# Editing a minibinder against pyridoxamine 5'-phosphate oxidase

How can a small helical protein cover a surface where aromatic rings, backbone polar groups and charged side chains lie close together? Burying a ring is usually favorable, but taking water from a polar group has a cost. This site on Thermogemmatispora pyridoxamine 5'-phosphate oxidase poses that problem. All structures and binding outcomes here are computed, not measured.

Target: MSQRDMRAALQRRSEIEITVKGRSSGRAYTYPVWFILEGEALYLLPVRGTETGWYKNLRQAPTLQVRAGQQTFATDVRLIEDQDRVAAITERFREKYGARQIQAYYPLINVAVEVPLSGQPG

Starting binder: MTPEERAARDERIRARAREETAEVLREMKAKGESQAFDEVVRRAVRALGLSPEQRRRFRPAFDMVHQMRD

Computed backbone of the complex, before any changes:
Amino acid sequence: MSQRDMRAALQRRSEIEITVKGRSSGRAYTYPVWFILEGEALYLLPVRGTETGWYKNLRQAPTLQVRAGQQTFATDVRLIEDQDRVAAITERFREKYGARQIQAYYPLINVAVEVPLSGQPG
Amino acid sequence: MTPEERAARDERIRARAREETAEVLREMKAKGESQAFDEVVRRAVRALGLSPEQRRRFRPAFDMVHQMRD
């Protein structure tokens, strides 16, 4: 899998699918999420911050798979709790999706997730 | 209808979509039923009487409830 192909797929999309391992069941759960692409990583905002189900799963096991069209990869992720970084990421979301949309769909923003593109194919 | 009135109506639809999706999930759980999320969305859309265009436009409201599941 080429990083060029994955970047191209991400640039054409408004949403992707992530798959995480459930913290109590061990099962895989797949969710459609919004994202931004910045440098060599994509960034996610959990829709209710730390209270979001899939975020709590990442806290237990910080790895996920991304699907963008036919492209997939899996990687370890970083949980971002620095509020200045969260605010900067939120502003990029507002630029991509519109401030009204972010206000409408994100009632609590207190964490973000960094997903490196250099991860292993999953 | 003014832009402000349209925005308010859209927000009411988003709120109802979130509420109905959560209700469908609660009903499924109470019955021991497990369905793909597309079926949850289909049931909520039917209950709200949304058109196909509205289903597409407001799909993120359903997805937000999906993301809260664990």

Each step edits the incumbent, the best design so far. Residues belong to the binder unless marked as the target's.

## P60F

Problem: What happens when phenylalanine replaces this proline in helix 3?

Solution: The edit is predicted to destabilize the complex and is dropped. P60 rests against target W34 and Y105. The variant cannot be placed reliably, so its contacts offer no explanation.

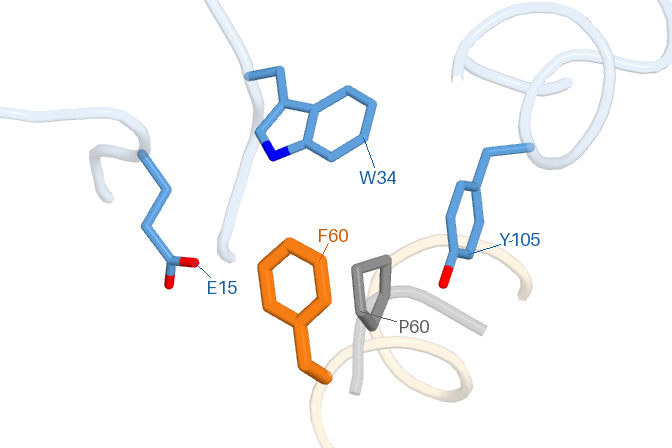
P60F, with the old side chain gray, the new one orange, and target E15, W34 and Y105 blue. These views use one predicted model apiece and draw its polar contacts as dashes; the text follows the consensus of the predictions, so the two can differ.

## P60V+D63R

Problem: How does valine fare there, alongside a charge reversal one turn later?

Solution: Destabilization is predicted, and the starting design stays. P60 meets target W34 and Y105, while D63 touches target P32 near the like-charged target E15. Arginine could in principle pair with that glutamate, but no dependable structure emerges, and neither edit is isolated.

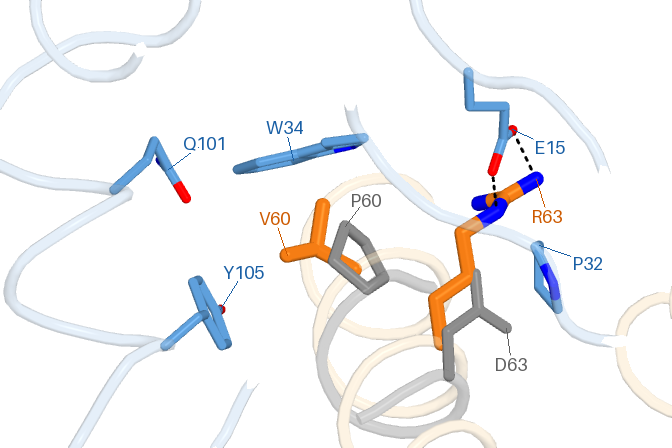
P60V+D63R with target E15, P32, W34 and Y105.

## R18L

Problem: What follows from trading arginine for leucine in helix 1?

Solution: R18L is predicted to stabilize the complex greatly, giving a new incumbent. Arginine only grazes target A104 and Y105, whereas leucine settles against the tyrosine. A nonpolar side chain probably covers that ring without the cost of burying a charge.

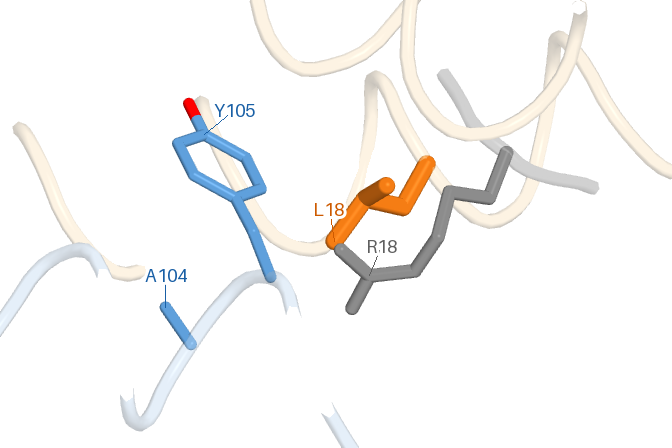
R18L with target A104 and Y105.

## A44V+D63I

Problem: What do two branched, nonpolar residues do in helices 2 and 3?

Solution: Together they are predicted to stabilize the complex strongly, and both carry forward. I63 lies against target E15 and P32, plausibly relieving repulsion between two acids. F37, R59 and R69 gain packing, although Q67 and R69 each lose a hydrogen bond. Position 44 has no lasting target contact before or after, but its share cannot be separated.

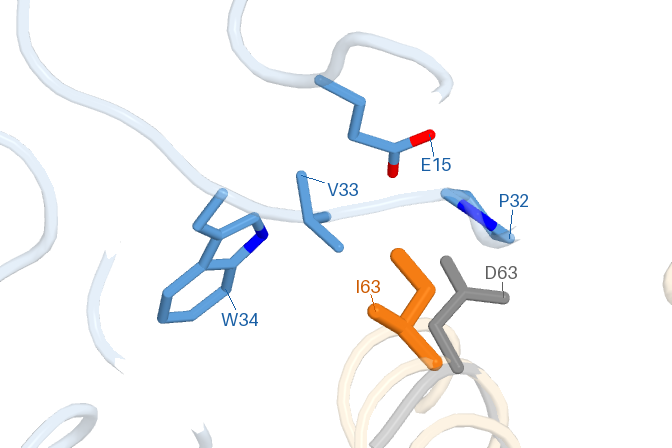
D63I with target E15, P32, V33 and W34.

## H66S+R69H

Problem: How does the binder respond to smaller side chains near its C terminus?

Solution: A large destabilization is predicted, so the incumbent stands. H66 leans on target Y31, which serine scarcely reaches. H69 makes a backbone hydrogen bond to that tyrosine, but gives up arginine's packing there and its bond to the target T30 backbone. Uncovering the ring may be the cost.

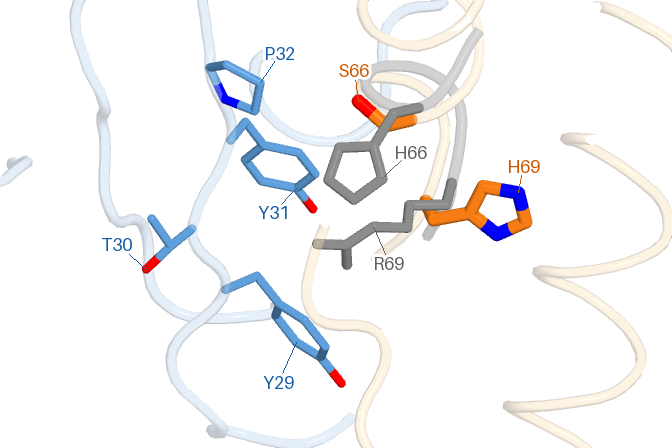
H66S+R69H with target Y29, T30, Y31 and P32.

## Q67N

Problem: Does shortening this helix 3 amide by one carbon matter?

Solution: It is predicted to destabilize the complex sharply and is discarded. Asparagine keeps the hydrogen bond to target W54 and adds one to the target P32 backbone, but loses contact with target V33. Glutamine's reach seems to matter more than an extra bond.

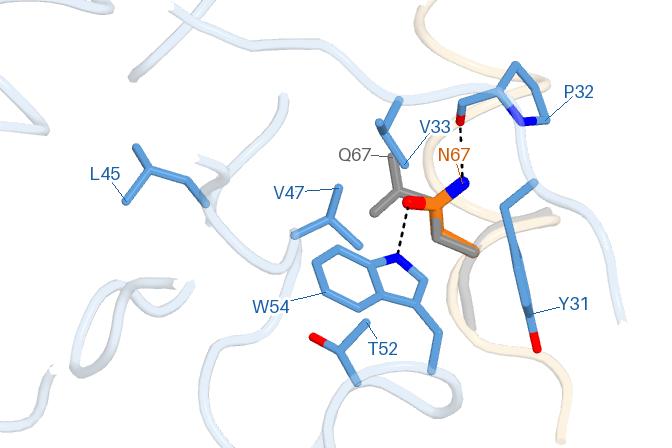
Q67N with target P32, V33, V47 and W54.

## F37W

Problem: What comes of enlarging this ring in helix 2?

Solution: The prediction is strong destabilization, so F37 remains. Either ring touches target P32, but with tryptophan, H66 loses its contact with target Y31. The larger ring may disturb neighboring side chains.

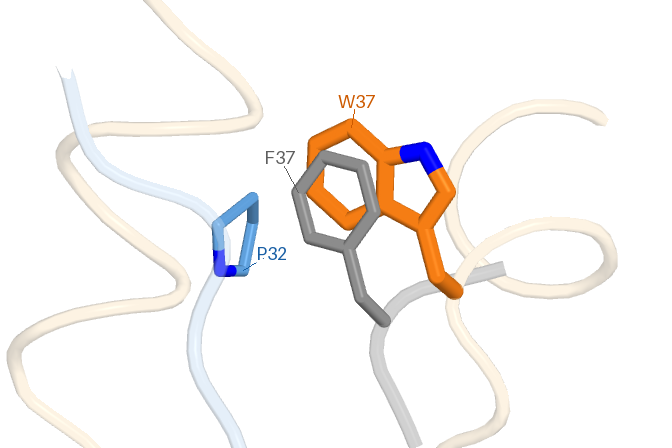
F37W with target P32.

## I63M+H66F

Problem: How do a flexible methionine and a phenyl ring fare in helix 3?

Solution: Predicted stability is essentially unchanged, and the incumbent is kept. Methionine retains isoleucine's partners and adds target V33 and W34, while phenylalanine spans target Y31 and P32. The wider contact brings no clear gain, and the edits could be offsetting each other.

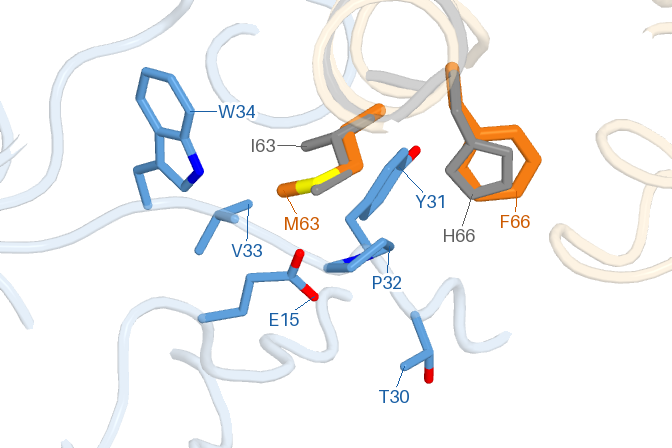
I63M+H66F with target E15, Y31, P32, V33 and W34.

## R69E

Problem: What does reversing this charge in the binder's tail do?

Solution: R69E is predicted to destabilize the complex and is set aside. Arginine lies on target Y31 and bonds to the target T30 backbone, while glutamate finds no steady partner. Its shorter side chain cannot donate a hydrogen bond, which may explain the loss.

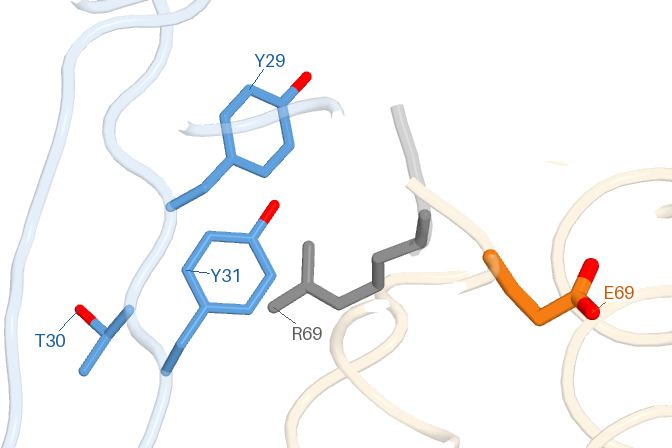
R69E with target Y29, T30 and Y31.

## P60Y

Problem: How does tyrosine compare with proline in helix 3?

Solution: Tyrosine is predicted to destabilize the complex severely, so proline stays. Both touch target W34 and Y105, but M64 now loses target W34 and Y106, and Q67 loses target V33. Since the phenylalanine and valine variants also fall behind, proline's compact shape or backbone constraint may help seat the helix.

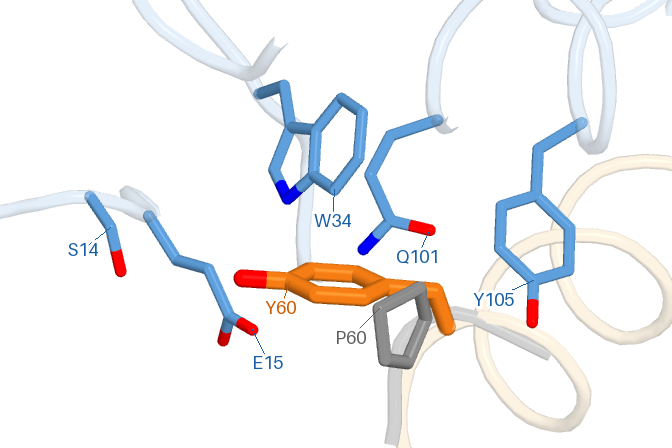
P60Y with target E15, W34, Q101 and Y105.

## R59S

Problem: What if serine replaces the arginine just before that proline?

Solution: Marked destabilization is predicted, and R59 is retained. Arginine lies along target E15 and forms a salt bridge with it, whereas serine hardly touches it. Losing the charge pair probably outweighs the contacts that H66 and Q67 gain with target P32.

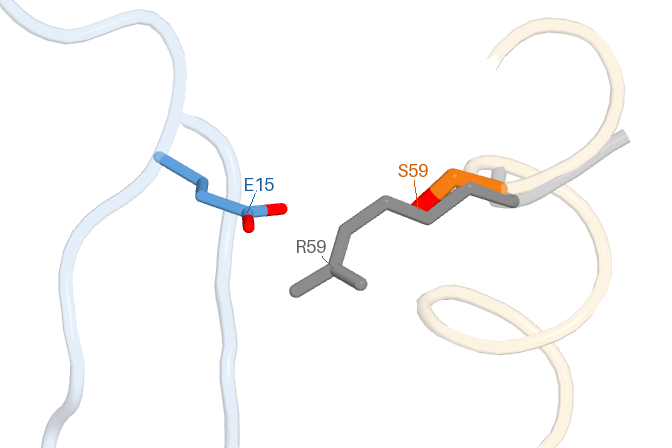
R59S with target E15.

## H66Y

Problem: What results from exchanging histidine for tyrosine late in helix 3?

Solution: This edit is predicted to stabilize the complex and joins the incumbent. Histidine contacts target Y31, while tyrosine covers both target Y31 and P32. R69 also gains a backbone hydrogen bond to target Y31. Broader ring packing may help, though phenylalanine makes similar contacts without a net gain when paired with I63M.

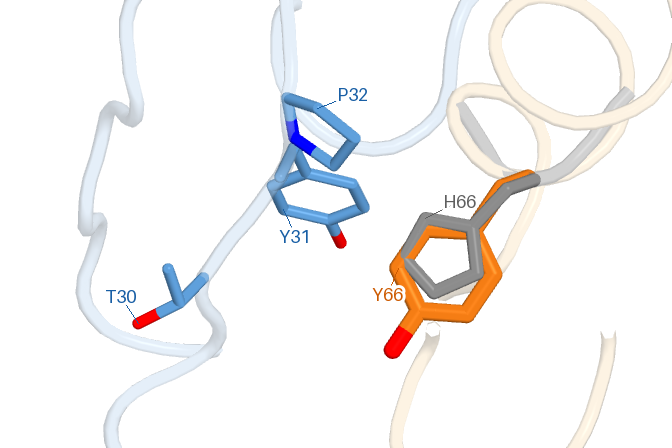
H66Y with target T30, Y31 and P32.

## R14V

Problem: How does a nonpolar replacement fare at this helix 1 arginine?

Solution: Valine is predicted to destabilize the complex and is not adopted. R14 touches target A104 and Y105 and hydrogen-bonds to the latter. Valine keeps only the tyrosine packing, suggesting that reach and a polar tip are useful here.

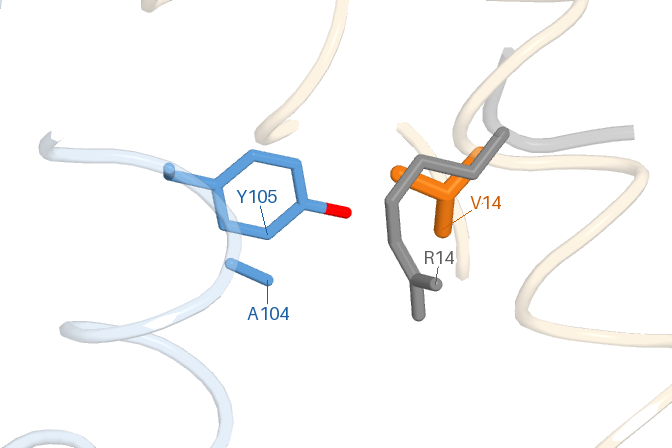
R14V with target A104 and Y105.

## Y66Q+Q67T

Problem: What happens with glutamine and threonine side by side in helix 3?

Solution: The pair is predicted to destabilize the complex greatly, leaving the incumbent in place. Q66 keeps target Y31 but loses target P32. T67 touches only target Y31, giving up target V33, V47 and W54 and the hydrogen bonds to target G53 and W54. Both edits may contribute.

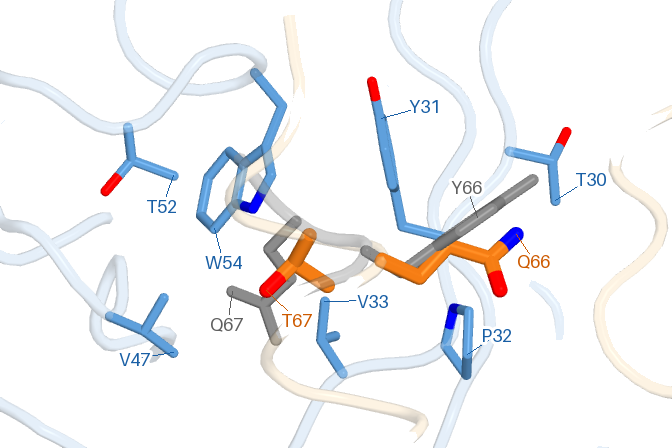
Y66Q+Q67T with target Y31, P32, V33, V47 and W54.

## R14W+I63L

Problem: What do an indole in helix 1 and a shifted branch point in helix 3 produce?

Solution: They yield a large predicted destabilization, and neither is kept. Tryptophan touches target Y105 but lacks arginine's hydrogen bond and its contact with target A104. Leucine holds target P32 but loses target E15. L18 and M64 also lose aromatic partners, suggesting a wider shift that either edit could cause.

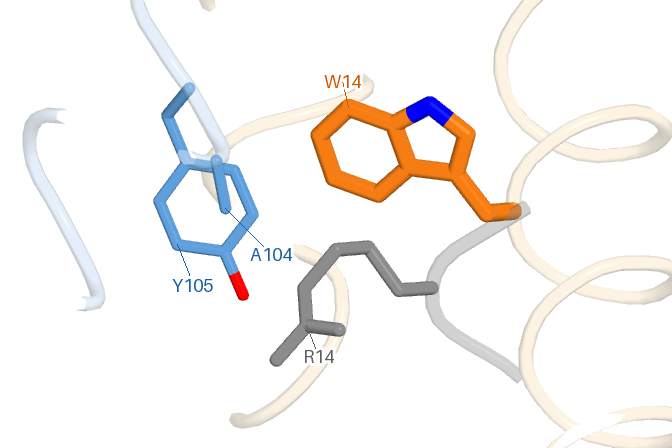
R14W with target A104 and Y105.

## R14M+M68Q

Problem: What if helix 1 gains a methionine while helix 3 trades one for an amide?

Solution: These edits are predicted to destabilize the complex substantially, so the incumbent holds. M14 preserves packing with target A104 and Y105 but not the hydrogen bond. Q68 keeps target R48 while losing target V47 and T52, and Q67 loses its backbone bond to target G53. Either site could account for the decline.

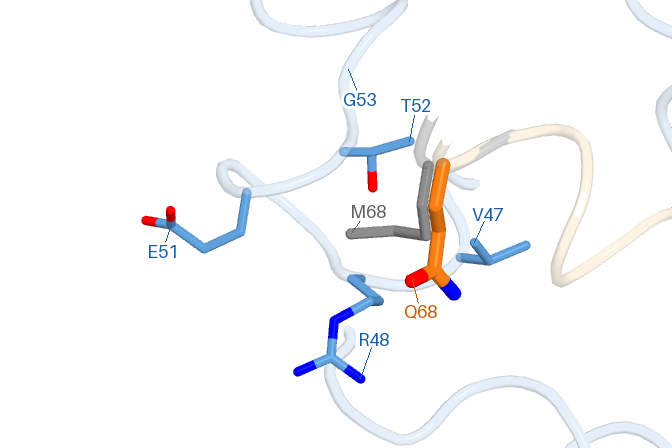
M68Q with target V47, R48, T52 and G53.

## The design with R18L+A44V+D63I+H66Y

The best design carries these four edits and is predicted to form a far more stable complex than the starting binder.

Final binder: MTPEERAARDERIRARALEETAEVLREMKAKGESQAFDEVVRRVVRALGLSPEQRRRFRPAFIMVYQMRD

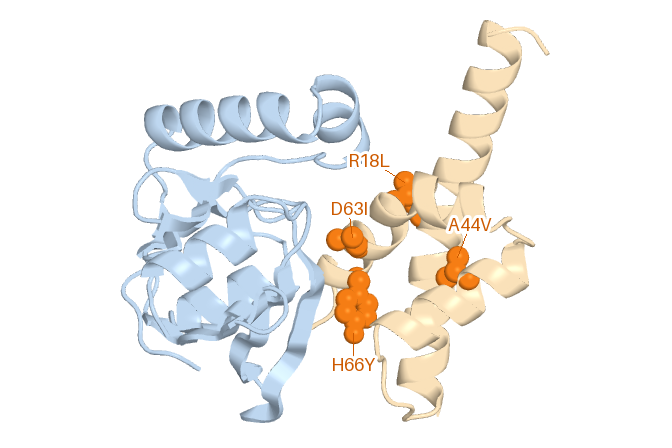
The final complex, with the target pale blue, the binder pale orange and the side chains that differ from the start as orange spheres.

## What does this target want from a binder?

The predictions favor an interface carried by helix 3. Compact P60 and nonpolar M64 meet target W34 and Y105, and M68 covers target V47, R48 and T52. Q67 supplies an amide long enough to reach target V33 while bonding to target W54, and Y66 spans target Y31 and P32. Near target E15, the favored arrangement is a positive R59 with a nonpolar residue, such as isoleucine, at 63.

Around that helix, the predictions favor a long hydrogen-bonding arginine at 14 and leucine at 18, both against target Y105, with F37 on target P32. In the tail, R69 rests on target Y31, and D70, never varied here, pairs with target R23 and K56.

They disfavor aromatic rings at 60, a larger ring at 37, shorter side chains at 14, 59 and 67, and an acid at 69 or, probably, 63. An added contact or hydrogen bond does not by itself improve predicted binding, particularly when packing is lost elsewhere.